Engineer: What surface does this minibinder cover on its target, the Streptococcus multidrug resistance operon repressor?

The target sequence: MDKKEFIAFNNRFNRFILAFDQFKKNQHKSGVDKSITLNEVHLIVVIGENQPLNLVKLSELLEVSRSAITQSVRRLIQKNLVVFDFDPNNGKNKYLRLTEKGIEIFKIHKEQQAYIEKSIFSVLNNYSEVELKTVVKLMDDIEKVWGELPW

The starting binder: MSRRRMFRFFRVVMRRARRNSRQGVNPPVTLKLQLISIAFVLYLMLNPQAFYIYLYNEGVDEAEGDEADDEDEELEELIDELFGR

The predicted pose of the binder on its target:
Amino acid sequence: MDKKEFIAFNNRFNRFILAFDQFKKNQHKSGVDKSITLNEVHLIVVIGENQPLNLVKLSELLEVSRSAITQSVRRLIQKNLVVFDFDPNNGKNKYLRLTEKGIEIFKIHKEQQAYIEKSIFSVLNNYSEVELKTVVKLMDDIEKVWGELPW
Amino acid sequence: MSRRRMFRFFRVVMRRARRNSRQGVNPPVTLKLQLISIAFVLYLMLNPQAFYIYLYNEGVDEAEGDEADDEDEELEELIDELFGR
Repeated sequence: MDKKEFIAFNNRFNRFILAFDQFKKNQHKSGVDKSITLNEVHLIVVIGENQPLNLVKLSELLEVSRSAITQSVRRLIQKNLVVFDFDPNNGKNKYLRLTEKGIEIFKIHKEQQAYIEKSIFSVLNNYSEVELKTVVKLMDDIEKVWGELPW
Repeated sequence: MSRRRMFRFFRVVMRRARRNSRQGVNPPVTLKLQLISIAFVLYLMLNPQAFYIYLYNEGVDEAEGDEADDEDEELEELIDELFGR
């Protein structure tokens, strides 16, 4: 790759990364209550896909501190999006459940996710099997490098 | 590389891109970093559960990241060690 080609590729890469950043932000805007933050929507989706769970399991799944997840869940409870359920025979077991309002947000985002996936697959169908296998091979080779690092 | 390290790596890539855009510059990055970042975007787009986990993790880290600006410098050192110069 000569210098001119590298500069052009770097400019295109930067635009791609910024476009992905904007795409992430735009997912929240479709028909969700303005009082609910984007991060709260993402948490609702993770909870909905992984029930039953408690705060410990949620913290582990999301790889964030217990403090951070507790604050986020408290905000969801205050907005009537999530509740704790108890086992009546074991009052110390608490698990998270989406309310009906939380389920509505979950379903909207699952539908949006399905539309996006269909659109991405439509783009991928424009490429040959050989071209797509080359991309997969590149990903696999890079993952091997990551796995072989000494740290 | 653990998923946690990849999330942190890509968050640094995103912050750098946003910062450079605000400053009207586009300093180059290595081809390795560009390809890894593109592959990670494809991974997220094709693995929706991982995508939402990443998005939540990014939002929490950005709130904590304002308090952890020195960690960005440490992450850049880690990136240099991982990918070389």

Analyst: It covers a mostly helical surface, with a hydrophobic stripe running from Phe6 to Phe23 and a mixed patch around His42, Leu62 and Glu63. All structures and binding effects here are computed, not measured. Mutations are always in the binder, and the partners they touch are target residues. Each trial starts from the best design so far, the template, and its mutations carry forward only if they improve on it.

Engineer: What comes of methionine 1 to isoleucine, tyrosine 56 to serine and asparagine 57 to threonine?

Analyst: Met1 has no stable partner, Tyr56 nestles among target Leu43, Leu62, Val64 and Ile69, and Asn57 hydrogen-bonds to Leu62's backbone. Predicted affinity falls, and no reliable pose emerges. Losing the large ring is a plausible cause.

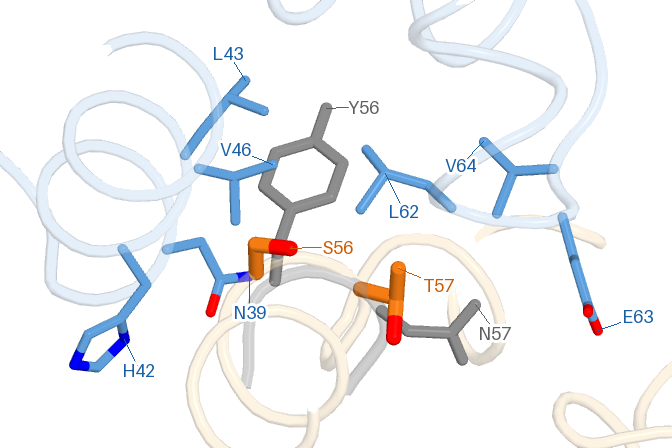
Tyrosine 56 to serine and asparagine 57 to threonine near target Leu43 and Leu62, with old side chains gray, new ones orange and target residues blue. The close-ups each come from a single predicted structure, whose polar contacts are dashed; the text follows the consensus of the predictions, so the two can differ.

Engineer: And phenylalanine 51 to tyrosine with leucine 82 to isoleucine?

Analyst: Phe51 lies against target Phe20, Phe23, Lys24 and Gln27, and Leu82 against Trp151. The predicted effect is neutral. Tyr51 trades Phe23 for a hydrogen bond to Gln27, while Ile82 adds Leu149 and Pro150, so gains and losses may cancel.

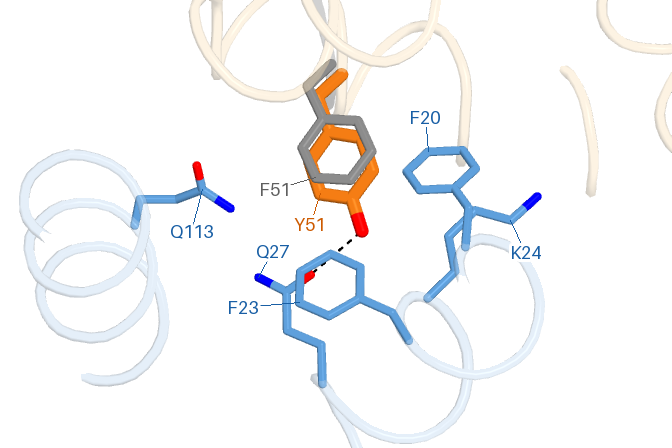
Phenylalanine 51 to tyrosine near target Phe20, Phe23 and Gln27.

Engineer: What about alanine 17 to serine and tyrosine 54 to proline?

Analyst: Ala17 grazes target Asn14, Ile17 and Leu18, and Tyr54 grazes Lys24. Predicted affinity falls sharply, with no dependable pose. Proline probably disrupts the binder's third helix.

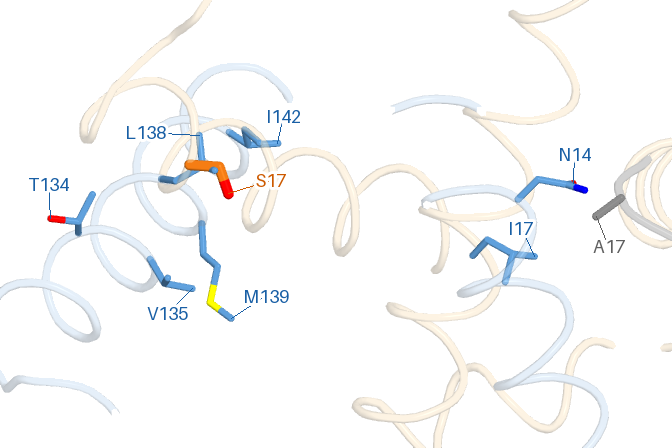
Alanine 17 to serine, overlaid on the template's pose, near target Asn14 and Ile17.

Engineer: Tyrosine 52 to serine, with glutamate 81 to isoleucine?

Analyst: Tyr52 rests on target His42, Val45 and Gln113, while Glu81 brushes Trp151. Predicted affinity holds steady. Ser52 makes only glancing contact and Ile81 nothing lasting. The contacts don't explain why losing the ring is tolerated.

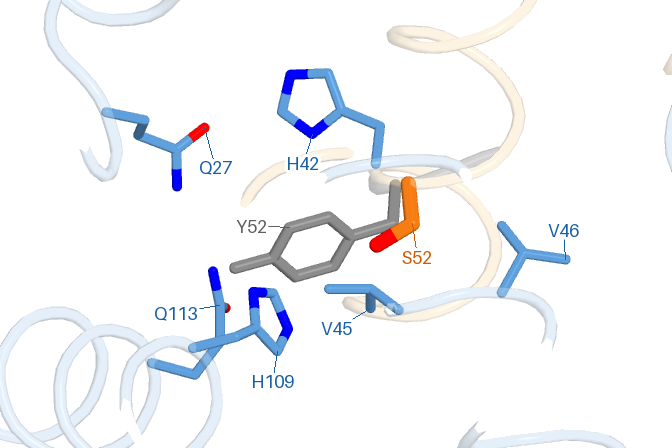
Tyrosine 52 to serine near target His42, Val45 and Gln113.

Engineer: How do phenylalanine 51 to arginine and tyrosine 56 to phenylalanine fare?

Analyst: Phe51 meets target Phe20 and Phe23, and Tyr56 hydrogen-bonds to Ser72. The pair is predicted to weaken binding, leaving the pose uncertain. Arginine's charge may sit poorly beside the target's phenylalanines.

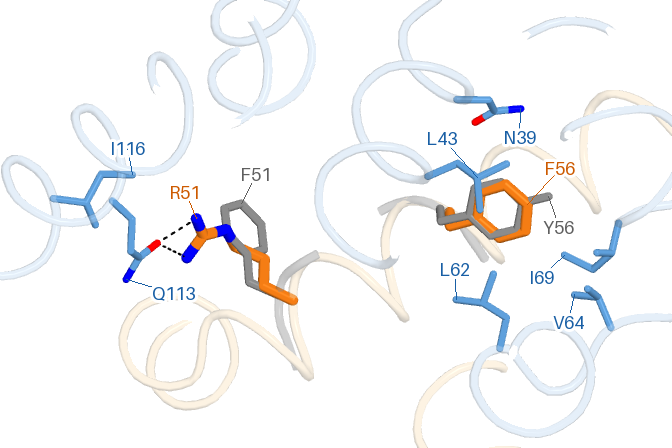
Phenylalanine 51 to arginine and tyrosine 56 to phenylalanine, with target Leu43, Leu62 and Gln113.

Engineer: And methionine 14 to isoleucine with glycine 24 to glutamine?

Analyst: Met14 touches target Ile17 and Asp21, while Gly24, in a loop, has no regular partner. The modelled interface improves, and this becomes the template. Ile14 keeps the same partners and Gln24 finds none. Binder Leu35 gains target Leu138, but the cause remains unclear.

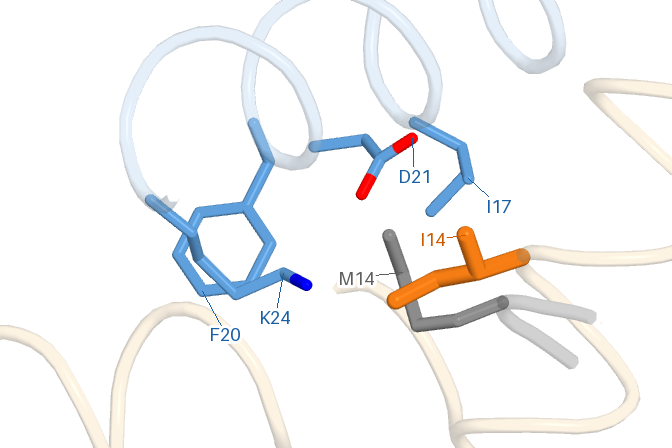
Methionine 14 to isoleucine near target Ile17 and Asp21.

Engineer: What follows from valine 29 to phenylalanine and serine 37 to lysine?

Analyst: Both sit in the second helix against target Phe13, and Val29's backbone hydrogen-bonds to Asn10. This is expected to be a much weaker binder, and its placement is unresolved. The larger side chains may crowd Phe13.

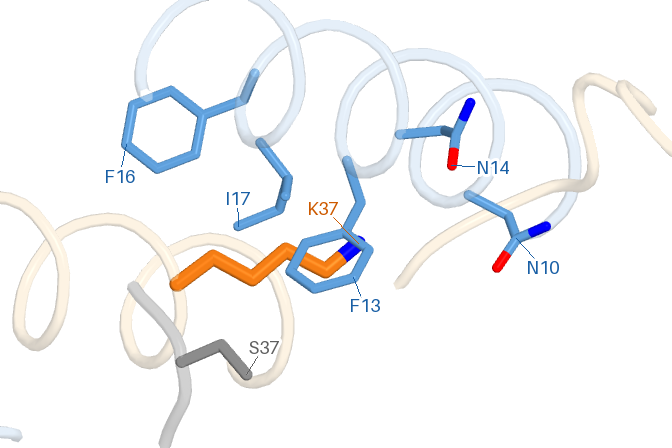
Serine 37 to lysine, overlaid on the template's pose, near target Phe13 and Phe16.

Engineer: What about arginine 18 to methionine, leucine 55 to aspartate and valine 60 to isoleucine?

Analyst: Arg18 forms a salt bridge with target Asp21, Leu55 leans on Lys24 and His42, and Val60 skims Asn39. The predicted effect is strongly negative, with no trustworthy pose. Aspartate, short, charged and poor in helices, is a suspect, though nothing isolates it.

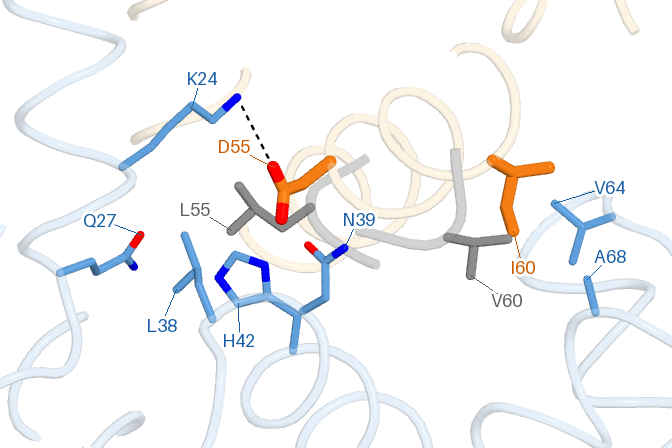
Leucine 55 to aspartate and valine 60 to isoleucine near target Lys24, Asn39 and His42.

Engineer: Arginine 3 to glutamine, with isoleucine 14 to methionine?

Analyst: Arg3 pairs with the charge of target Glu63 and hydrogen-bonds to Leu61's backbone, while Ile14 touches Ile17 and Asp21. The modelled interface deteriorates. Gln3 makes only a hydrogen bond to Glu63, and Met14 keeps the same neighbors. Since this undoes part of the earlier gain, isoleucine may suit position 14 better, but either mutation could be responsible.

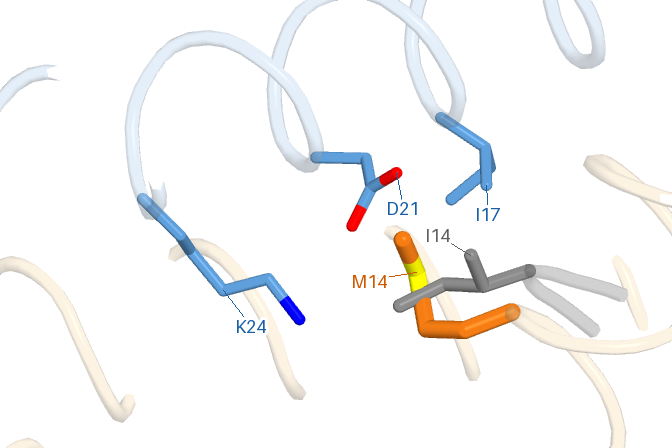
Isoleucine 14 to methionine near target Ile17, Asp21 and Lys24.

Engineer: How about methionine 1 to glutamine and tyrosine 56 to phenylalanine?

Analyst: In this template Met1 reaches target Trp151, and Tyr56 fills its hydrophobic pocket while bonding to Ser72. Predicted affinity is about unchanged. Gln1 has no lasting partner, and Phe56 keeps the pocket without the hydrogen bond, suggesting that the ring matters more than its hydroxyl.

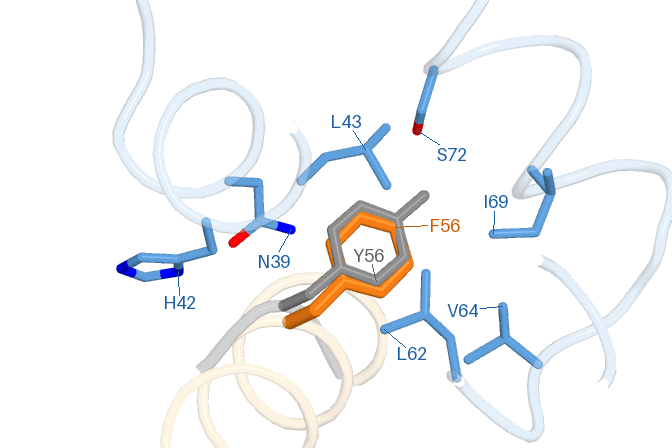
Tyrosine 56 to phenylalanine among target Leu43, Leu62, Ile69 and Ser72.

Engineer: And arginine 18 to asparagine, valine 41 to phenylalanine and leucine 44 to tryptophan?

Analyst: Arg18 pairs with target Asp21, Val41 sits against Phe16 and Phe20, and Leu44 also meets Phe20. Together they are predicted to weaken binding greatly, and no clear pose results. Two bulky rings probably overfill the space between the second helix and the stripe.

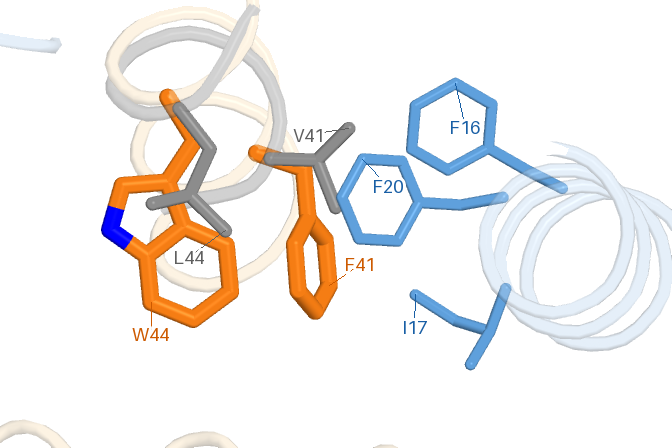
Valine 41 to phenylalanine and leucine 44 to tryptophan near target Phe16, Ile17 and Phe20.

Engineer: What do asparagine 26 to histidine, isoleucine 38 to methionine and phenylalanine 51 to leucine do?

Analyst: Asn26 hydrogen-bonds to target Asn10 and Asn11, Ile38 touches Phe13 and Phe16, and Phe51 spans Phe20, Phe23 and Lys24. The predicted effect is negative. His26 just brushes Asn11, Met38 retains only Phe16, and Leu51 only Phe20. Thinner coverage of the aromatic stripe is a likely reason.

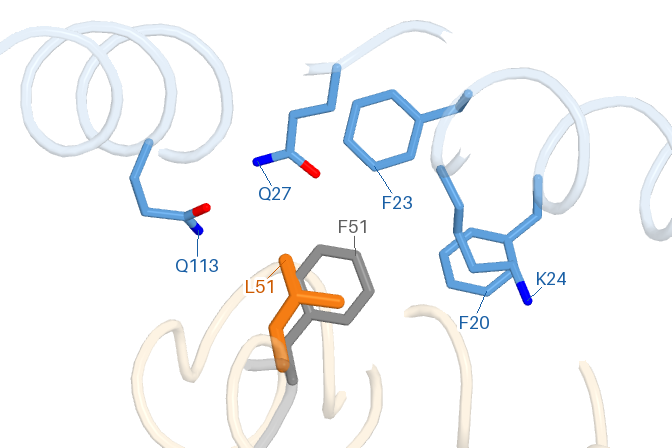
Phenylalanine 51 to leucine near target Phe20, Phe23 and Lys24.

Engineer: Leucine 42 to phenylalanine, with glutamate 58 to lysine?

Analyst: Leu42 contacts target Met139, and Glu58 forms a salt bridge with Lys24. Predicted affinity falls. Phe42 still meets Met139, but Lys58 puts a positive charge beside Lys24, so attraction probably gives way to repulsion.

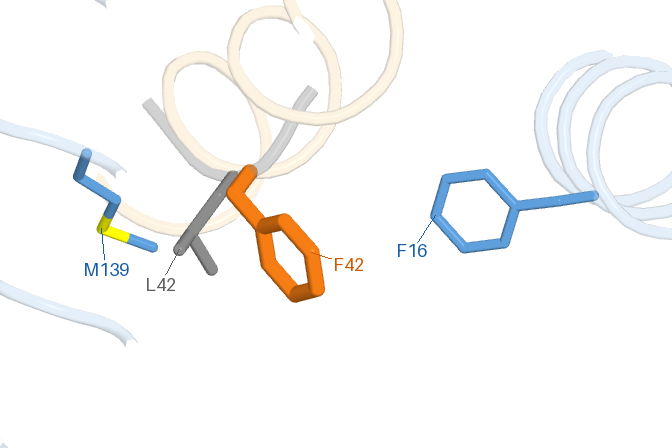
Leucine 42 to phenylalanine near target Phe16 and Met139.

Engineer: What about asparagine 26 to leucine and leucine 31 to phenylalanine?

Analyst: Asn26 bonds from its loop to target Asn10 and Asn11, and Leu31 rests on Phe9. The variant is expected to bind about as well as the template. Leu26 loses regular contact, while Phe31 spreads across target Met1, Phe6 and Phe9. The added packing may offset the lost hydrogen bonds.

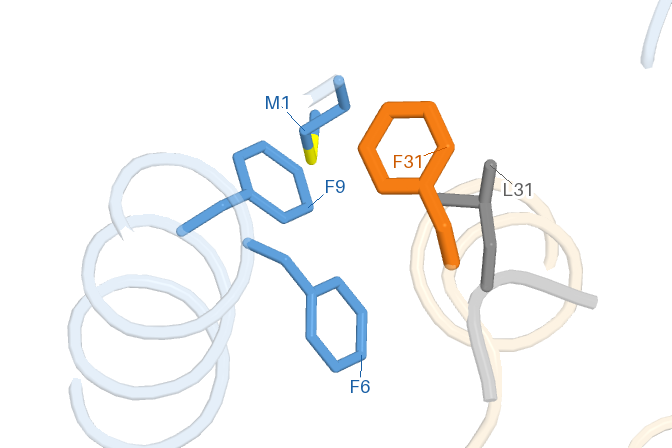
Leucine 31 to phenylalanine near target Met1, Phe6 and Phe9.

Engineer: And arginine 3 to methionine, arginine 18 to methionine and leucine 82 to isoleucine?

Analyst: Arg3 forms a salt bridge with target Glu63. Arg18 forms one with Asp21 but lies near the like charges of Lys24 and Lys25, and Leu82 touches Trp151. Predicted affinity rises sharply, making this the template.

Met18 now lies on target Phe13, Ile17 and Leu18, Met3's backbone and binder Ser2 hydrogen-bond to Glu63, and Ile82 shifts to Leu149. Methionine 18 plausibly removes repulsion while covering more of the stripe, though no mutation is isolated. Its earlier appearance beside Asp55 suggests that a companion can mask a useful change.

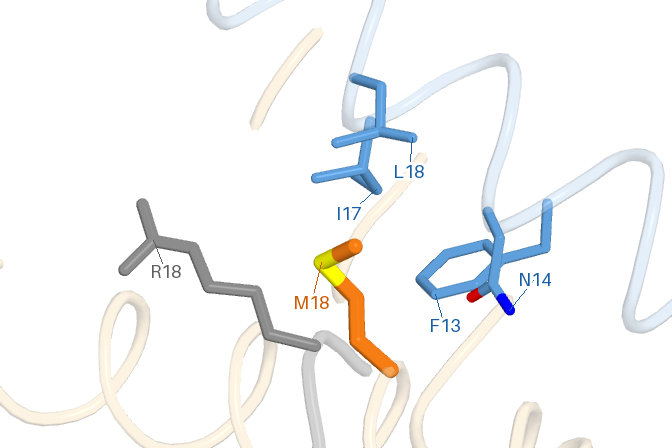
Arginine 18 to methionine, with the old binder overlaid on the new pose, near target Phe13, Ile17 and Leu18.

Engineer: How do methionine 45 to glutamine, asparagine 57 to leucine and aspartate 66 to glutamate fare?

Analyst: Met45 touches target Phe20, Phe23 and Ile120, Asn57 bonds to Leu62's backbone, and Asp66 has no consistent partner. The predicted effect is neutral. Gln45 keeps Phe23 and a backbone hydrogen bond to Gln113, Leu57 skims Leu62 and Val64, and Glu66 stays free. It is unclear why the lost contacts cost so little.

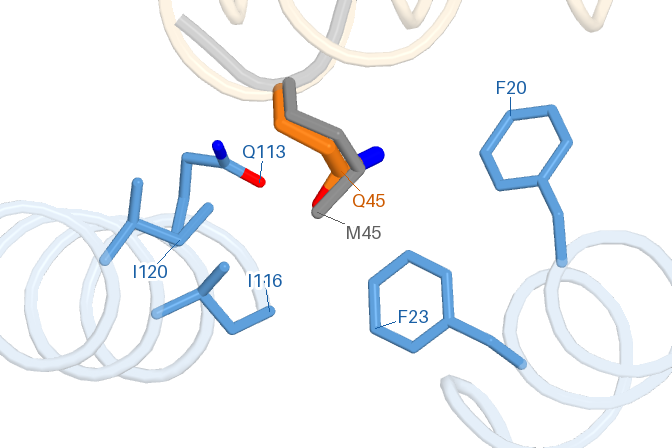
Methionine 45 to glutamine near target Phe20, Phe23 and Ile120.

Engineer: Leucine 31 to serine, serine 37 to histidine and glutamine 49 to glutamate?

Analyst: Leu31 now covers target Met1, Phe6 and Phe9, Ser37 abuts Phe13, and Gln49 grazes Glu49 and Asn50. The modelled interface deteriorates severely, with no settled pose. Lost hydrophobic cover, crowding at Phe13 and a new negative charge near target Glu49 could each contribute.

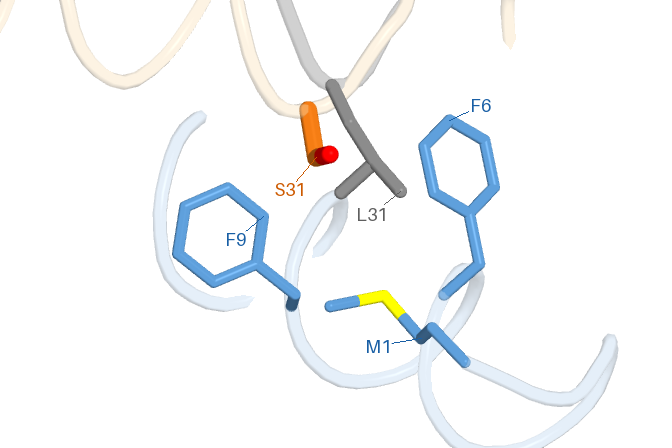
Leucine 31 to serine near target Met1, Phe6 and Phe9.

Engineer: What comes of asparagine 26 to valine, proline 48 to lysine and tyrosine 52 to tryptophan?

Analyst: Asn26 now brushes target Phe6, and Pro48 sits on Gln113 and Glu117. Tyr52 bonds to Gln27 and touches His42, Val45 and His109. This is expected to be a weaker binder. Val26 meets Phe6 and Trp52 adds His28 and a hydrogen bond to His109, but Lys48 hardly reaches its partners, and binder Gln24 and Pro27 lose contacts. Those losses may outweigh the gains.

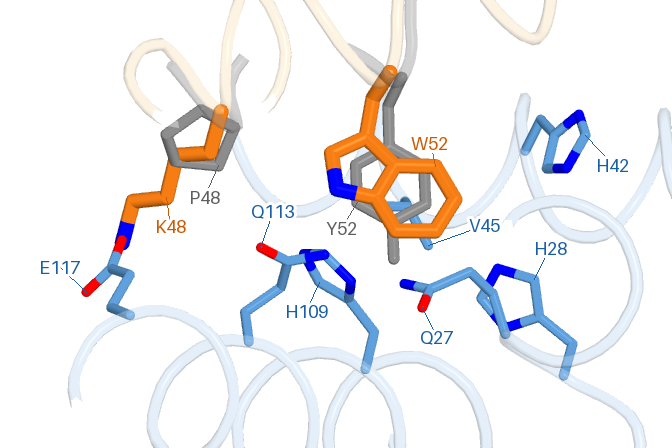
Proline 48 to lysine and tyrosine 52 to tryptophan near target His42, His109, Gln113 and Glu117.

Engineer: And alanine 39 to glutamine, valine 41 to arginine and glycine 59 to arginine?

Analyst: Ala39 lightly touches target Ile142, Val41 lies against Phe16 and Phe20, and Gly59 skims Asn39. Predicted affinity falls steeply, and the binder cannot be placed reliably. Arg41 probably forces a long, charged side chain into a tight hydrophobic site.

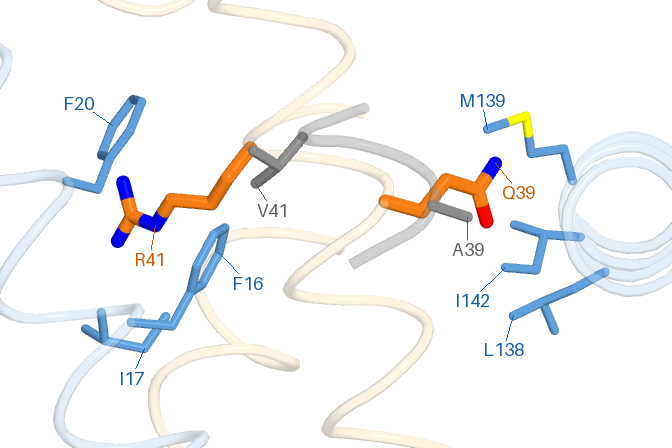
Alanine 39 to glutamine and valine 41 to arginine near target Phe16, Phe20 and Ile142.

Engineer: Which design comes out best overall?

Analyst: The one combining methionine 14 to isoleucine and glycine 24 to glutamine with arginine 3 to methionine, arginine 18 to methionine and leucine 82 to isoleucine. It is expected to be a far stronger binder than the start, and its interface is modelled with confidence.

Its sequence: MSMRRMFRFFRVVIRRAMRNSRQQVNPPVTLKLQLISIAFVLYLMLNPQAFYIYLYNEGVDEAEGDEADDEDEELEELIDEIFGR

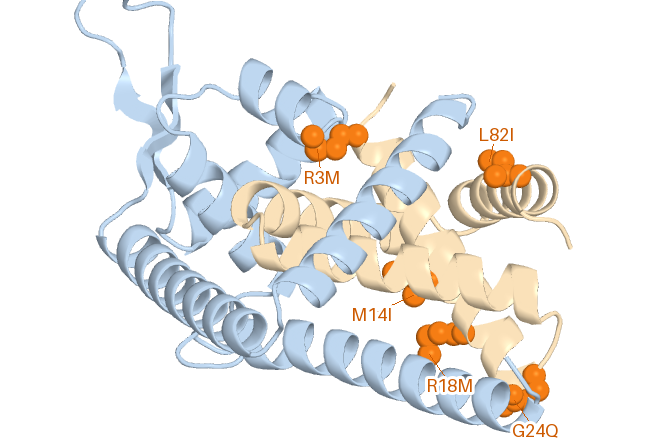
The whole final complex, with the target pale blue, the binder pale orange and side chains that differ from the start as orange spheres.

Engineer: So what does this target want from a binder?

Analyst: The predictions favor closely fitted hydrophobic cover along the target's stripe: binder Ile14 and Met18 around Ile17, leucine or phenylalanine at 31 over Phe6 and Phe9, Ile38 and Val41 on Phe16, and an aromatic ring at 51 against Phe20. They also favor a ring at 56, with or without a hydroxyl, in the pocket lined by target Leu43, Leu62 and Ile69. At the polar edges, they favor binder Glu58 opposite target Lys24 and hydrogen bonds to target Glu63, where a salt bridge appears dispensable.

Because the mutations come in groups, the cautions are inferences. The predictions argue against bulk or charge at binder positions 37 and 41, arginine at 51, aspartate at 55, lysine at 48 or 58, and proline at 54, within the third helix.